Editing a minibinder against an ABM domain-containing protein

The target is an ABM domain-containing protein, with this sequence: MKAIISYETPLEQAHFTAKNNEKDMFYKENTEESVEGSLKYDVLDAVGEFKGQPGYIVCNNISVTDEGRPVFENRFKNRAGLIENEPGFQAIRVLRPLSNDTYVILTMWKTEQNFKDWTESRSFENAHKKRPAQAEGQAPAQAHPHAEQQKSIFSRPSFVTTFDVLV

The starting minibinder is: SKEELRRMLEEMEKEFRKQFRLQVKIQKQFGFSNEDFRQLFELMKQQYGQQFKLQMRVLVKSDKEFKEMWQEFEEAFDEFKEEEFEKQ

This is the structural model for those sequences.
């Protein structure tokens, strides 16, 4: 499934439109449309549906090097899926960029407070802290000789953008 | 002045701590590791460091002051890095 995000040109029959103090955001999925100035994506993971107002959009923008893409995407294969059970959760989309280097983890919440409550939640951080040393060993030698020369999977710092749903 | 730079550094450090911890909370839910977060930390520190250097070029009057303020930047961010990674 493919998706597009536009910050400049409105999208006809968008799945949602949203805005913040700086710009508008138009999102459409399950489309092969090519809109000038839009950003194209493959949808790697999708849970839930966009319900419209009220709604709060959070985009975590993660810029990844070409060499880092397979490593980054392997991380998502192991995601716990716990966010989908959080109060106020409506939808998540993991978006692979086709036109730039920036993955987008898009979530929609009923309210901004729902998102804030999730970011302050301790259910993931506290309940399952395990002793980390037991997982060692499968490639320790390869990691050591070249660790200092290993490039970051991130090409630029990650950042969050947020929007209030209009329609 | 150095007083103005120290105030800017304090504000930069507060914003950096907030943004970095937000990224950790979000990305940890998606299987990212402490090694990934160490890499992200260094990228973000580099970006904030370039911003602080631009302010130093305007407000600092000597090489001695430049070195002193840069050392204060490095110490503040190294202290935070130790808090986030050495106590886990």
């Amino acid at each position: 499934m493919k998706a597009i995000i536009s910050y400049e040109t409105p999208l006809e029959q968008a799945h949602f439109t949203a805005k913040n103090n700086e710009k508008d955001m138009f999102y459409k999925e399950n489309t092969e449309e090519s809109v000038e100035g839009s950003l194209k994506y493959d949808v790697l993971d999708a849970v839930g549906e966009f319900k419209g107002q009220p709604g709060y959009i959070v985009c975590n923008n993660i810029s990844v090097t070409d060499e880092g893409r397979p490593v980054f995407e392997n991380r998502f294969k192991n995601r716990a899926g716990l966010i989908e059970n959080e109060p106020g959760f409506q939808a998540i989309r993991v978006l692979r960029p086709l036109s730039n280097d920036t993955y987008v983890i898009l979530t929609m919440w009923k309210t901004e407070q729902n998102f804030k409550d999730w970011t302050e939640s301790r259910s993931f951080e506290n309940a399952h802290k395990k002793r980390p040393a037991q997982a060692e060993g499968q490639a320790p030698a390869q990691a050591h000789p070249h660790a200092e020369q290993q490039k970051s999977i991130f090409s630029r710092p990650s950042f969050v953008t947020t929007f209030d749903v209009l329609v | 002045s150095k007083e103005e730079l120290r105030r800017m550094l304090e504000e930069m450090e507060k914003e950096f701590r907030k943004q970095f911890r937000l990224q950790v909370k979000i990305q940890k839910q998606f299987g990212f590791s402490n090694e990934d977060f160490r890499q992200l930390f260094e990228l973000m520190k580099q970006q904030y460091g370039q911003q602080f250097k631009l302010q130093m070029r305007v407000l600092v009057k000597s090489d001695k002051e430049f070195k002193e303020m840069w050392q204060e930047f490095e110490e503040a961010f190294d202290e935070f890095k130790e808090e986030e990674f050495e106590k886990q």

All structures and effects on binding here are computed from a model of the interface, and none is measured.

1. We begin with K28L, in the binder's first helix, and computed binding stays about level. The lysine rests against target F124, whereas the leucine touches A127 instead. Trading one contact for the other seems to gain little, so the starting design remains the incumbent, our best so far.

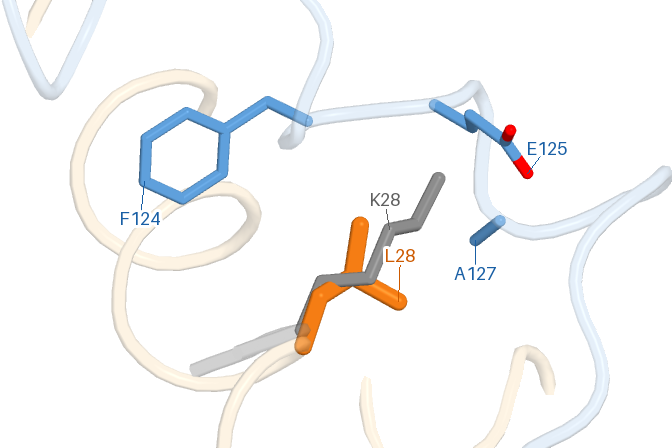
K28L is shown near target F124, E125 and A127, with the old side chain gray, the new one orange and target residues blue. These views use one predicted model apiece and draw its polar contacts as dashes; a bond that most other predictions lack is treated as absent in the text.

2. Next come Q23H in the first helix and D36F in the second, a pair predicted to weaken binding. In the incumbent, Q23 hydrogen-bonds to target N60 and touches S158, while D36 forms a salt bridge with target R75. Phenylalanine cannot supply that charge, which may be part of the cost. But the variant cannot be placed reliably on the target, and either edit could be responsible.

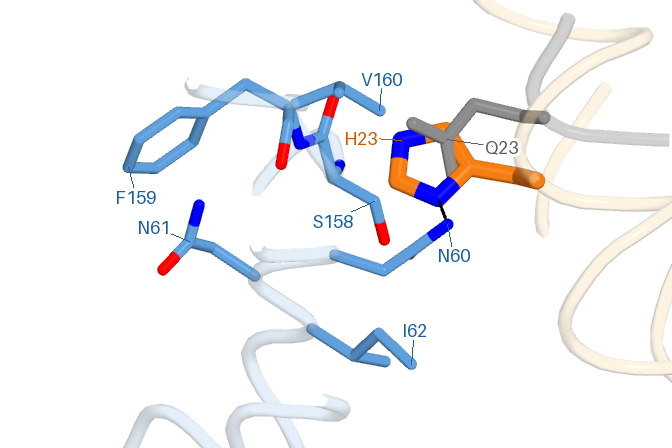
Q23H is shown with target N60, I62, S158 and V160.

3. K25Q, in the first helix, is predicted to leave binding much as it is. The lysine touches target T119 and hydrogen-bonds to its backbone. Glutamine gives up the bond, keeps the contact and also reaches S123, apparently an even exchange. We keep the lysine.

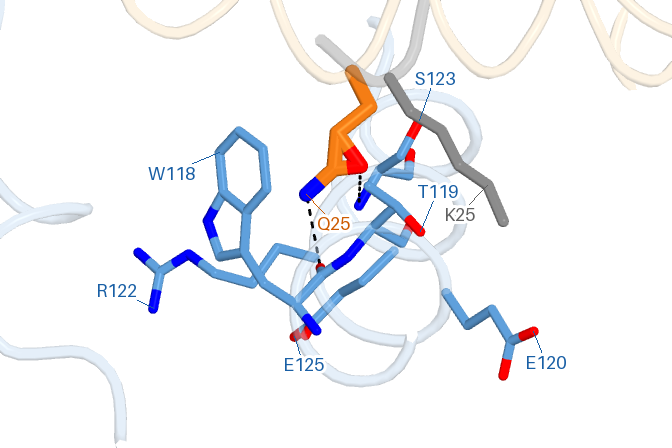
K25Q is shown beside target T119, E120 and S123.

4. Now take Q29H with L43V, one edit in each of the first two helices. Computed binding goes up sharply. Like the glutamine, H29 lies against target W118 and F124, but it adds hydrogen bonding to W118, including its backbone. A ring that can also hydrogen-bond plausibly suits this aromatic patch. V43 keeps the leucine's contact with target F154 and adds R156 and P157.

Elsewhere, binder K25, F30 and F32 pick up target E120, W118 and F76, respectively, while binder Q27 loses its hydrogen bond to S158. We cannot divide the credit between the edits, and both enter the new incumbent.

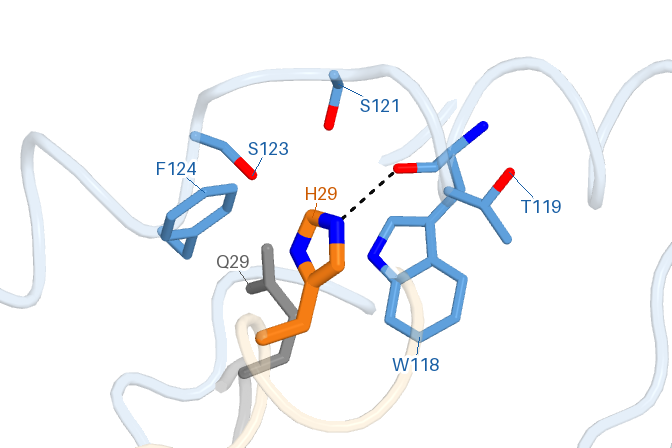
Q29H is shown with target W118, T119 and F124.

5. The variant combining Q27N and Q46N is predicted to strengthen binding. Q27, in the first helix, now only grazes the target, whereas the shorter asparagine hydrogen-bonds to target N60. Position 46, in the second helix, makes no lasting contact either way. Binder D36 also gains a contact with F154, while V43 loses that residue and F32 loses F76. The better-placed amide at 27 is the likelier explanation, though it is not tested alone. Both edits go forward.

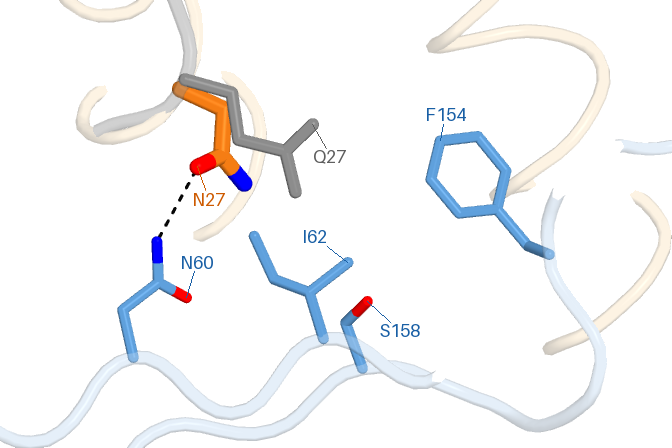
Q27N is shown among target N60, I62, F154 and S158.

6. With F30I and F32V, at the end of the first helix and in the following loop, computed binding goes down steeply. F30 nestles among target F76, I92, I105 and W118, and F32 meets I62, F72, R75 and F154. The variant has no dependable placement, so its new contacts are unknown. Smaller, branched side chains probably cannot fill this largely hydrophobic site as the rings do, although we cannot say which ring matters more. Both phenylalanines stay.

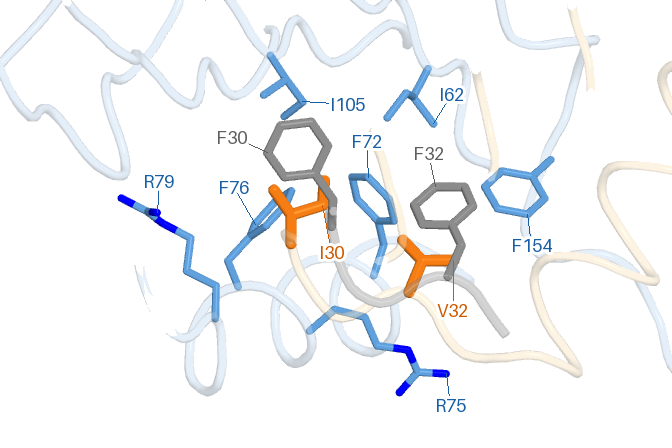
F30I and F32V are shown with target F72, R75, F76, I105 and F154.

7. Q23N together with L40S is disfavored by the calculation. At 23, a simple contact with target S158 becomes a hydrogen bond. At 40, in the second helix, leucine sits against target F154, which the small, polar serine hardly reaches. Lost hydrophobic contact may outweigh the new bond, but Q23N could carry its own cost. The incumbent stands.

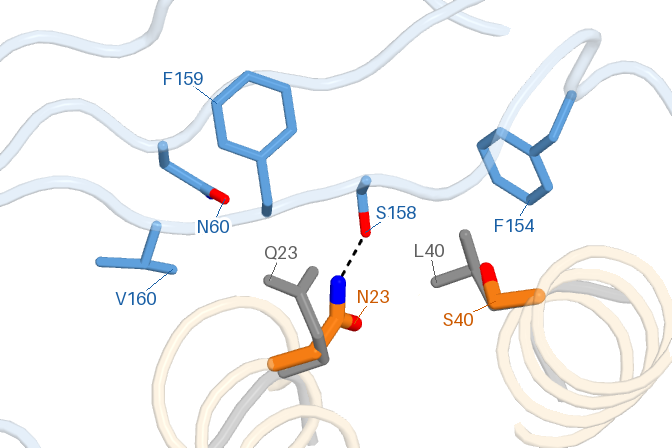
Q23N and L40S are shown near target N60, F154 and S158.

8. D36E, on its own, is predicted to boost binding. Both acids form a salt bridge with target R75 and touch F154, so the contacts alone do not explain the gain. Glutamate's extra methylene may let it reach the arginine more comfortably. Unlike the earlier phenylalanine, it keeps the negative charge, and it joins the incumbent.

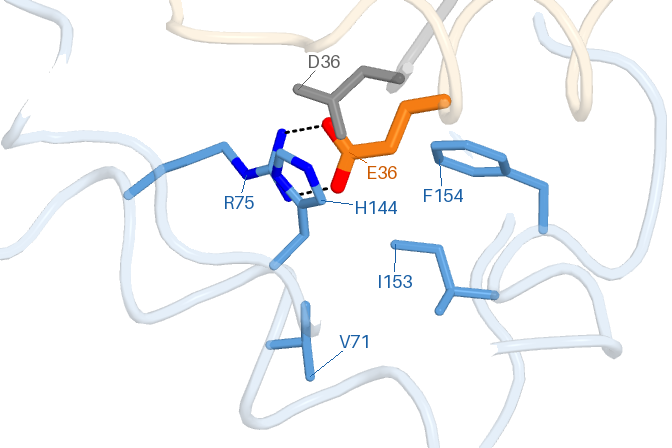
D36E is shown with target R75, I153 and F154.

9. For Q47H with K87N, the predicted effect is neutral. Histidine at 47, in the second helix, touches target P157 just as glutamine does, so the ring finds no new partner. Position 87, in the binder's tail, has no persistent contact in either form. Neither edit is kept.

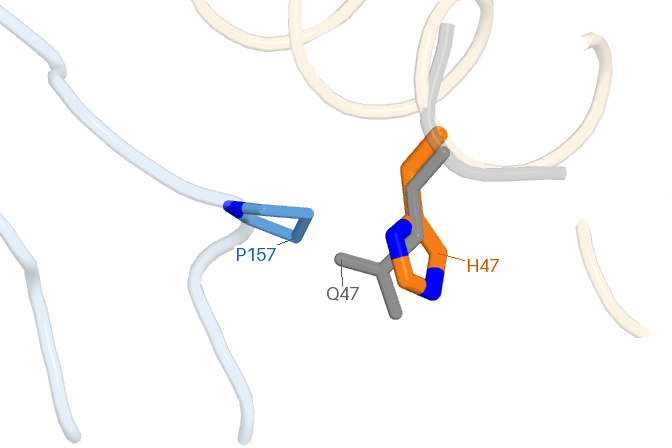
Q47H is shown beside target P157.

10. Pairing R21K with K87N also leaves computed binding about the same. The first edit preserves a positive charge in the first helix, and the second removes one from the tail. Neither position engages the target steadily, before or after, and the incumbent holds.

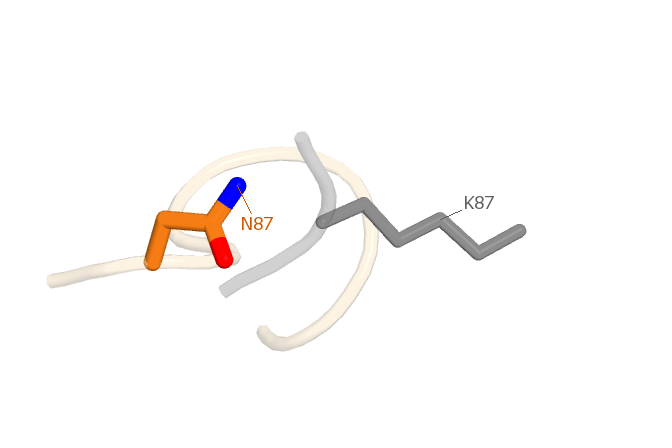
K87N is shown with the old binder laid onto the new pose and no target residue close enough to draw.

11. Q50E is predicted to make little difference to binding. It adds a negative charge to the second helix, but neither amide nor acid finds a stable partner on the target. Glutamine stays.

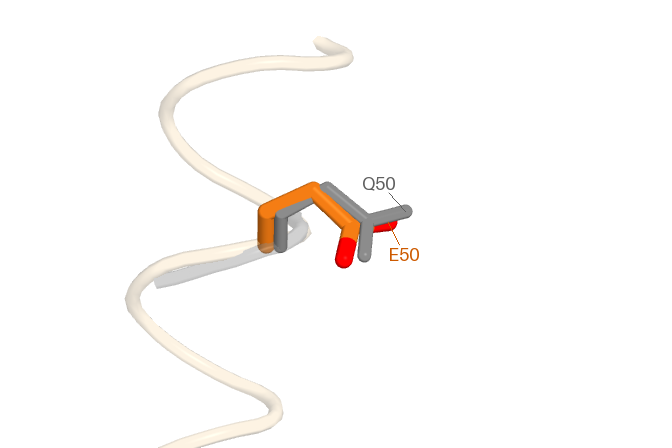
Q50E is shown with no target residue near enough to draw.

12. Now consider K28R with M44A, for which the predicted effect is positive. Arginine keeps the lysine's contact with target F124 and adds hydrogen bonds to the backbone of T119 and S121, despite lying near the like-charged R122. Its guanidinium group is well suited to backbone carbonyls, offering something the earlier leucine could not. In the second helix, A44 still touches target P157, as methionine does, and binder L22 gains a contact with F115. The arginine's bonds are a plausible cause, but the edits are tested only together, and both are adopted.

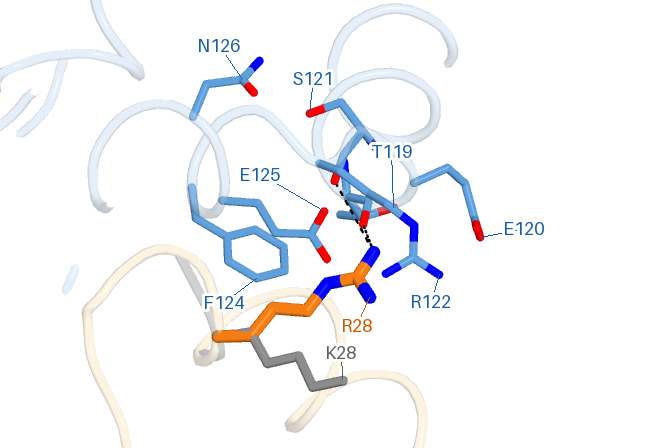
K28R is shown with target T119, S121, R122 and F124.

13. With K45A in the second helix and F80V in the third, computed binding hardly moves. Both side chains shrink, and neither position has a steady target contact. Binder H29 regains a hydrogen bond to target W118, without evident benefit. We keep the incumbent.

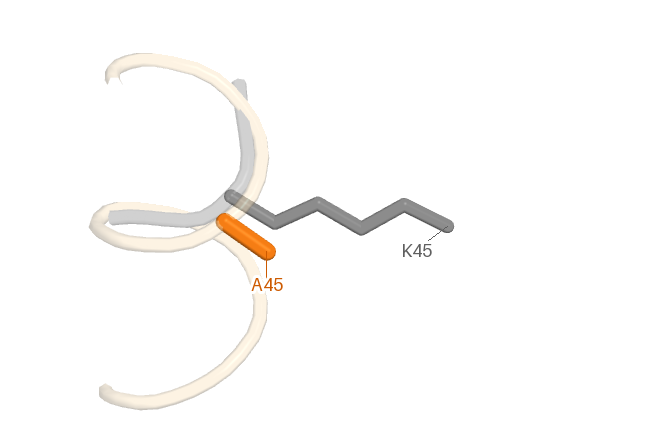
K45A is shown with no target residue within drawing range.

14. E42D is neither favored nor disfavored by the calculation. It shortens an acid in the second helix, but unlike the acid at 36, this one has no regular partner on the target at either length. The edit is dropped.

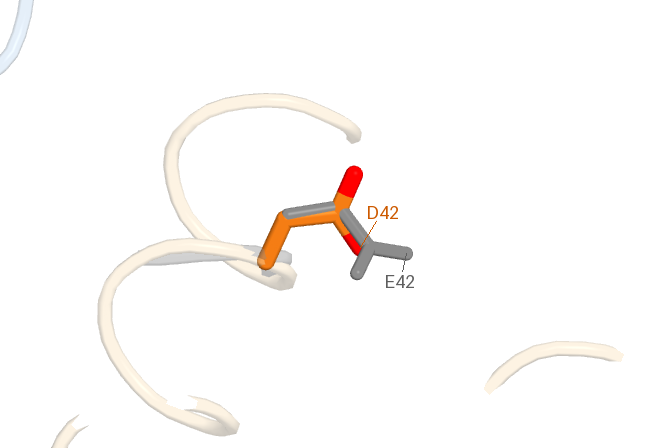
E42D is shown without target residues, since none is close enough.

15. R38K with E74L is predicted to leave binding essentially unchanged. One conserves a charge in the second helix, and the other makes a third-helix position hydrophobic. Neither site holds a contact with the target before or after, and neither edit is retained.

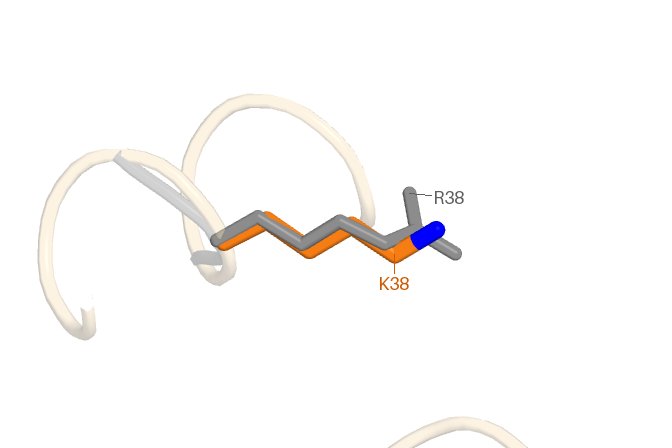
R38K is shown with no target residue close enough to appear.

16. E42D returns alongside M56I, and computed binding again stays level. Both sit in the second helix, and neither the old nor the new side chains touch the target consistently. The incumbent remains.

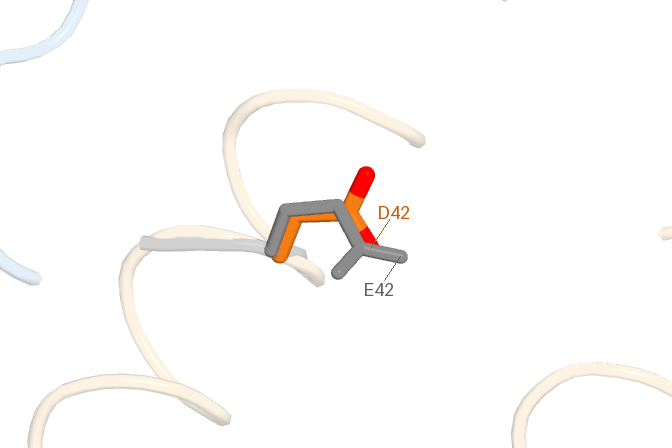
E42D is shown in this variant, again with no target residue near enough to draw.

17. For R38K alone, the predicted effect is negligible. As in the paired variant, neither basic side chain settles against the target, so arginine stays.

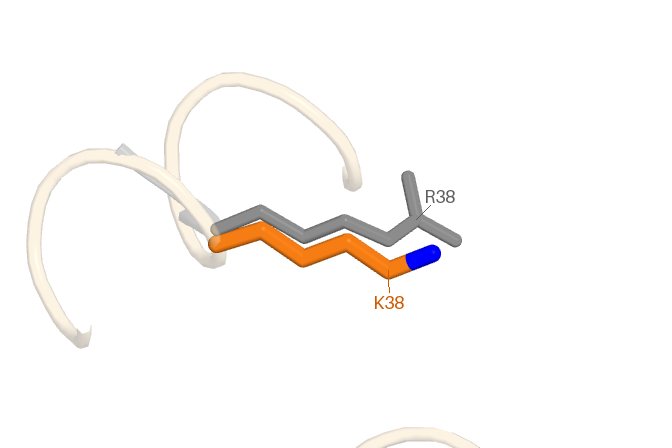
R38K is shown in this variant, with the target too distant to draw.

The best design overall is variant 12, carrying Q27N, K28R, Q29H, D36E, L43V, M44A and Q46N. Its interface is modelled with confidence, and it is predicted to bind far more strongly than the start.

Its sequence is: SKEELRRMLEEMEKEFRKQFRLQVKINRHFGFSNEEFRQLFEVAKNQYGQQFKLQMRVLVKSDKEFKEMWQEFEEAFDEFKEEEFEKQ

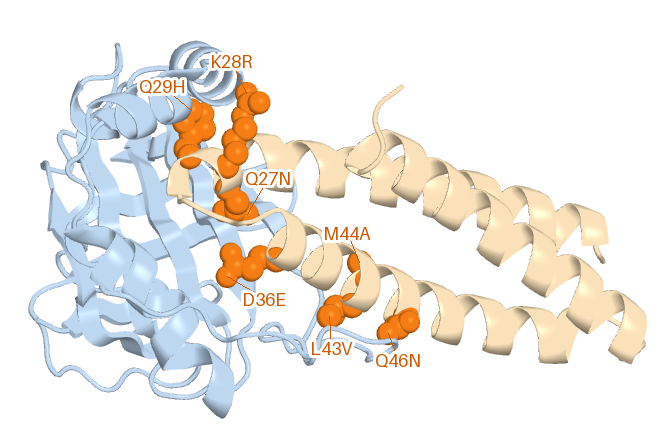
The whole final complex is shown with the target pale blue, the binder pale orange and the side chains that differ from the start as orange spheres.

So what does this target want? The predictions favor an aromatic center, with binder F30 against target F76, I92, I105 and W118, and binder F32 against I62, F72, R75 and F154. Binder L22 and I26 extend the hydrophobic surface to target F115 and V160. From the second helix, L40 and V43 cover target F154, and V43 and A44 meet P157, where small side chains appear sufficient.

Around that center, the predictions favor polar groups of suitable reach: a short amide at 27 for target N60, arginine at 28 for the backbone of T119 and S121, histidine at 29 for W118, and glutamate at 36 for R75. Of these, only the glutamate's benefit is isolated.

The calculations argue against shrinking both phenylalanines, and against the pairs that replace Q23 while removing either the acid at 36 or the leucine at 40. Edits confined to positions without steady target contact leave predicted binding about where it is.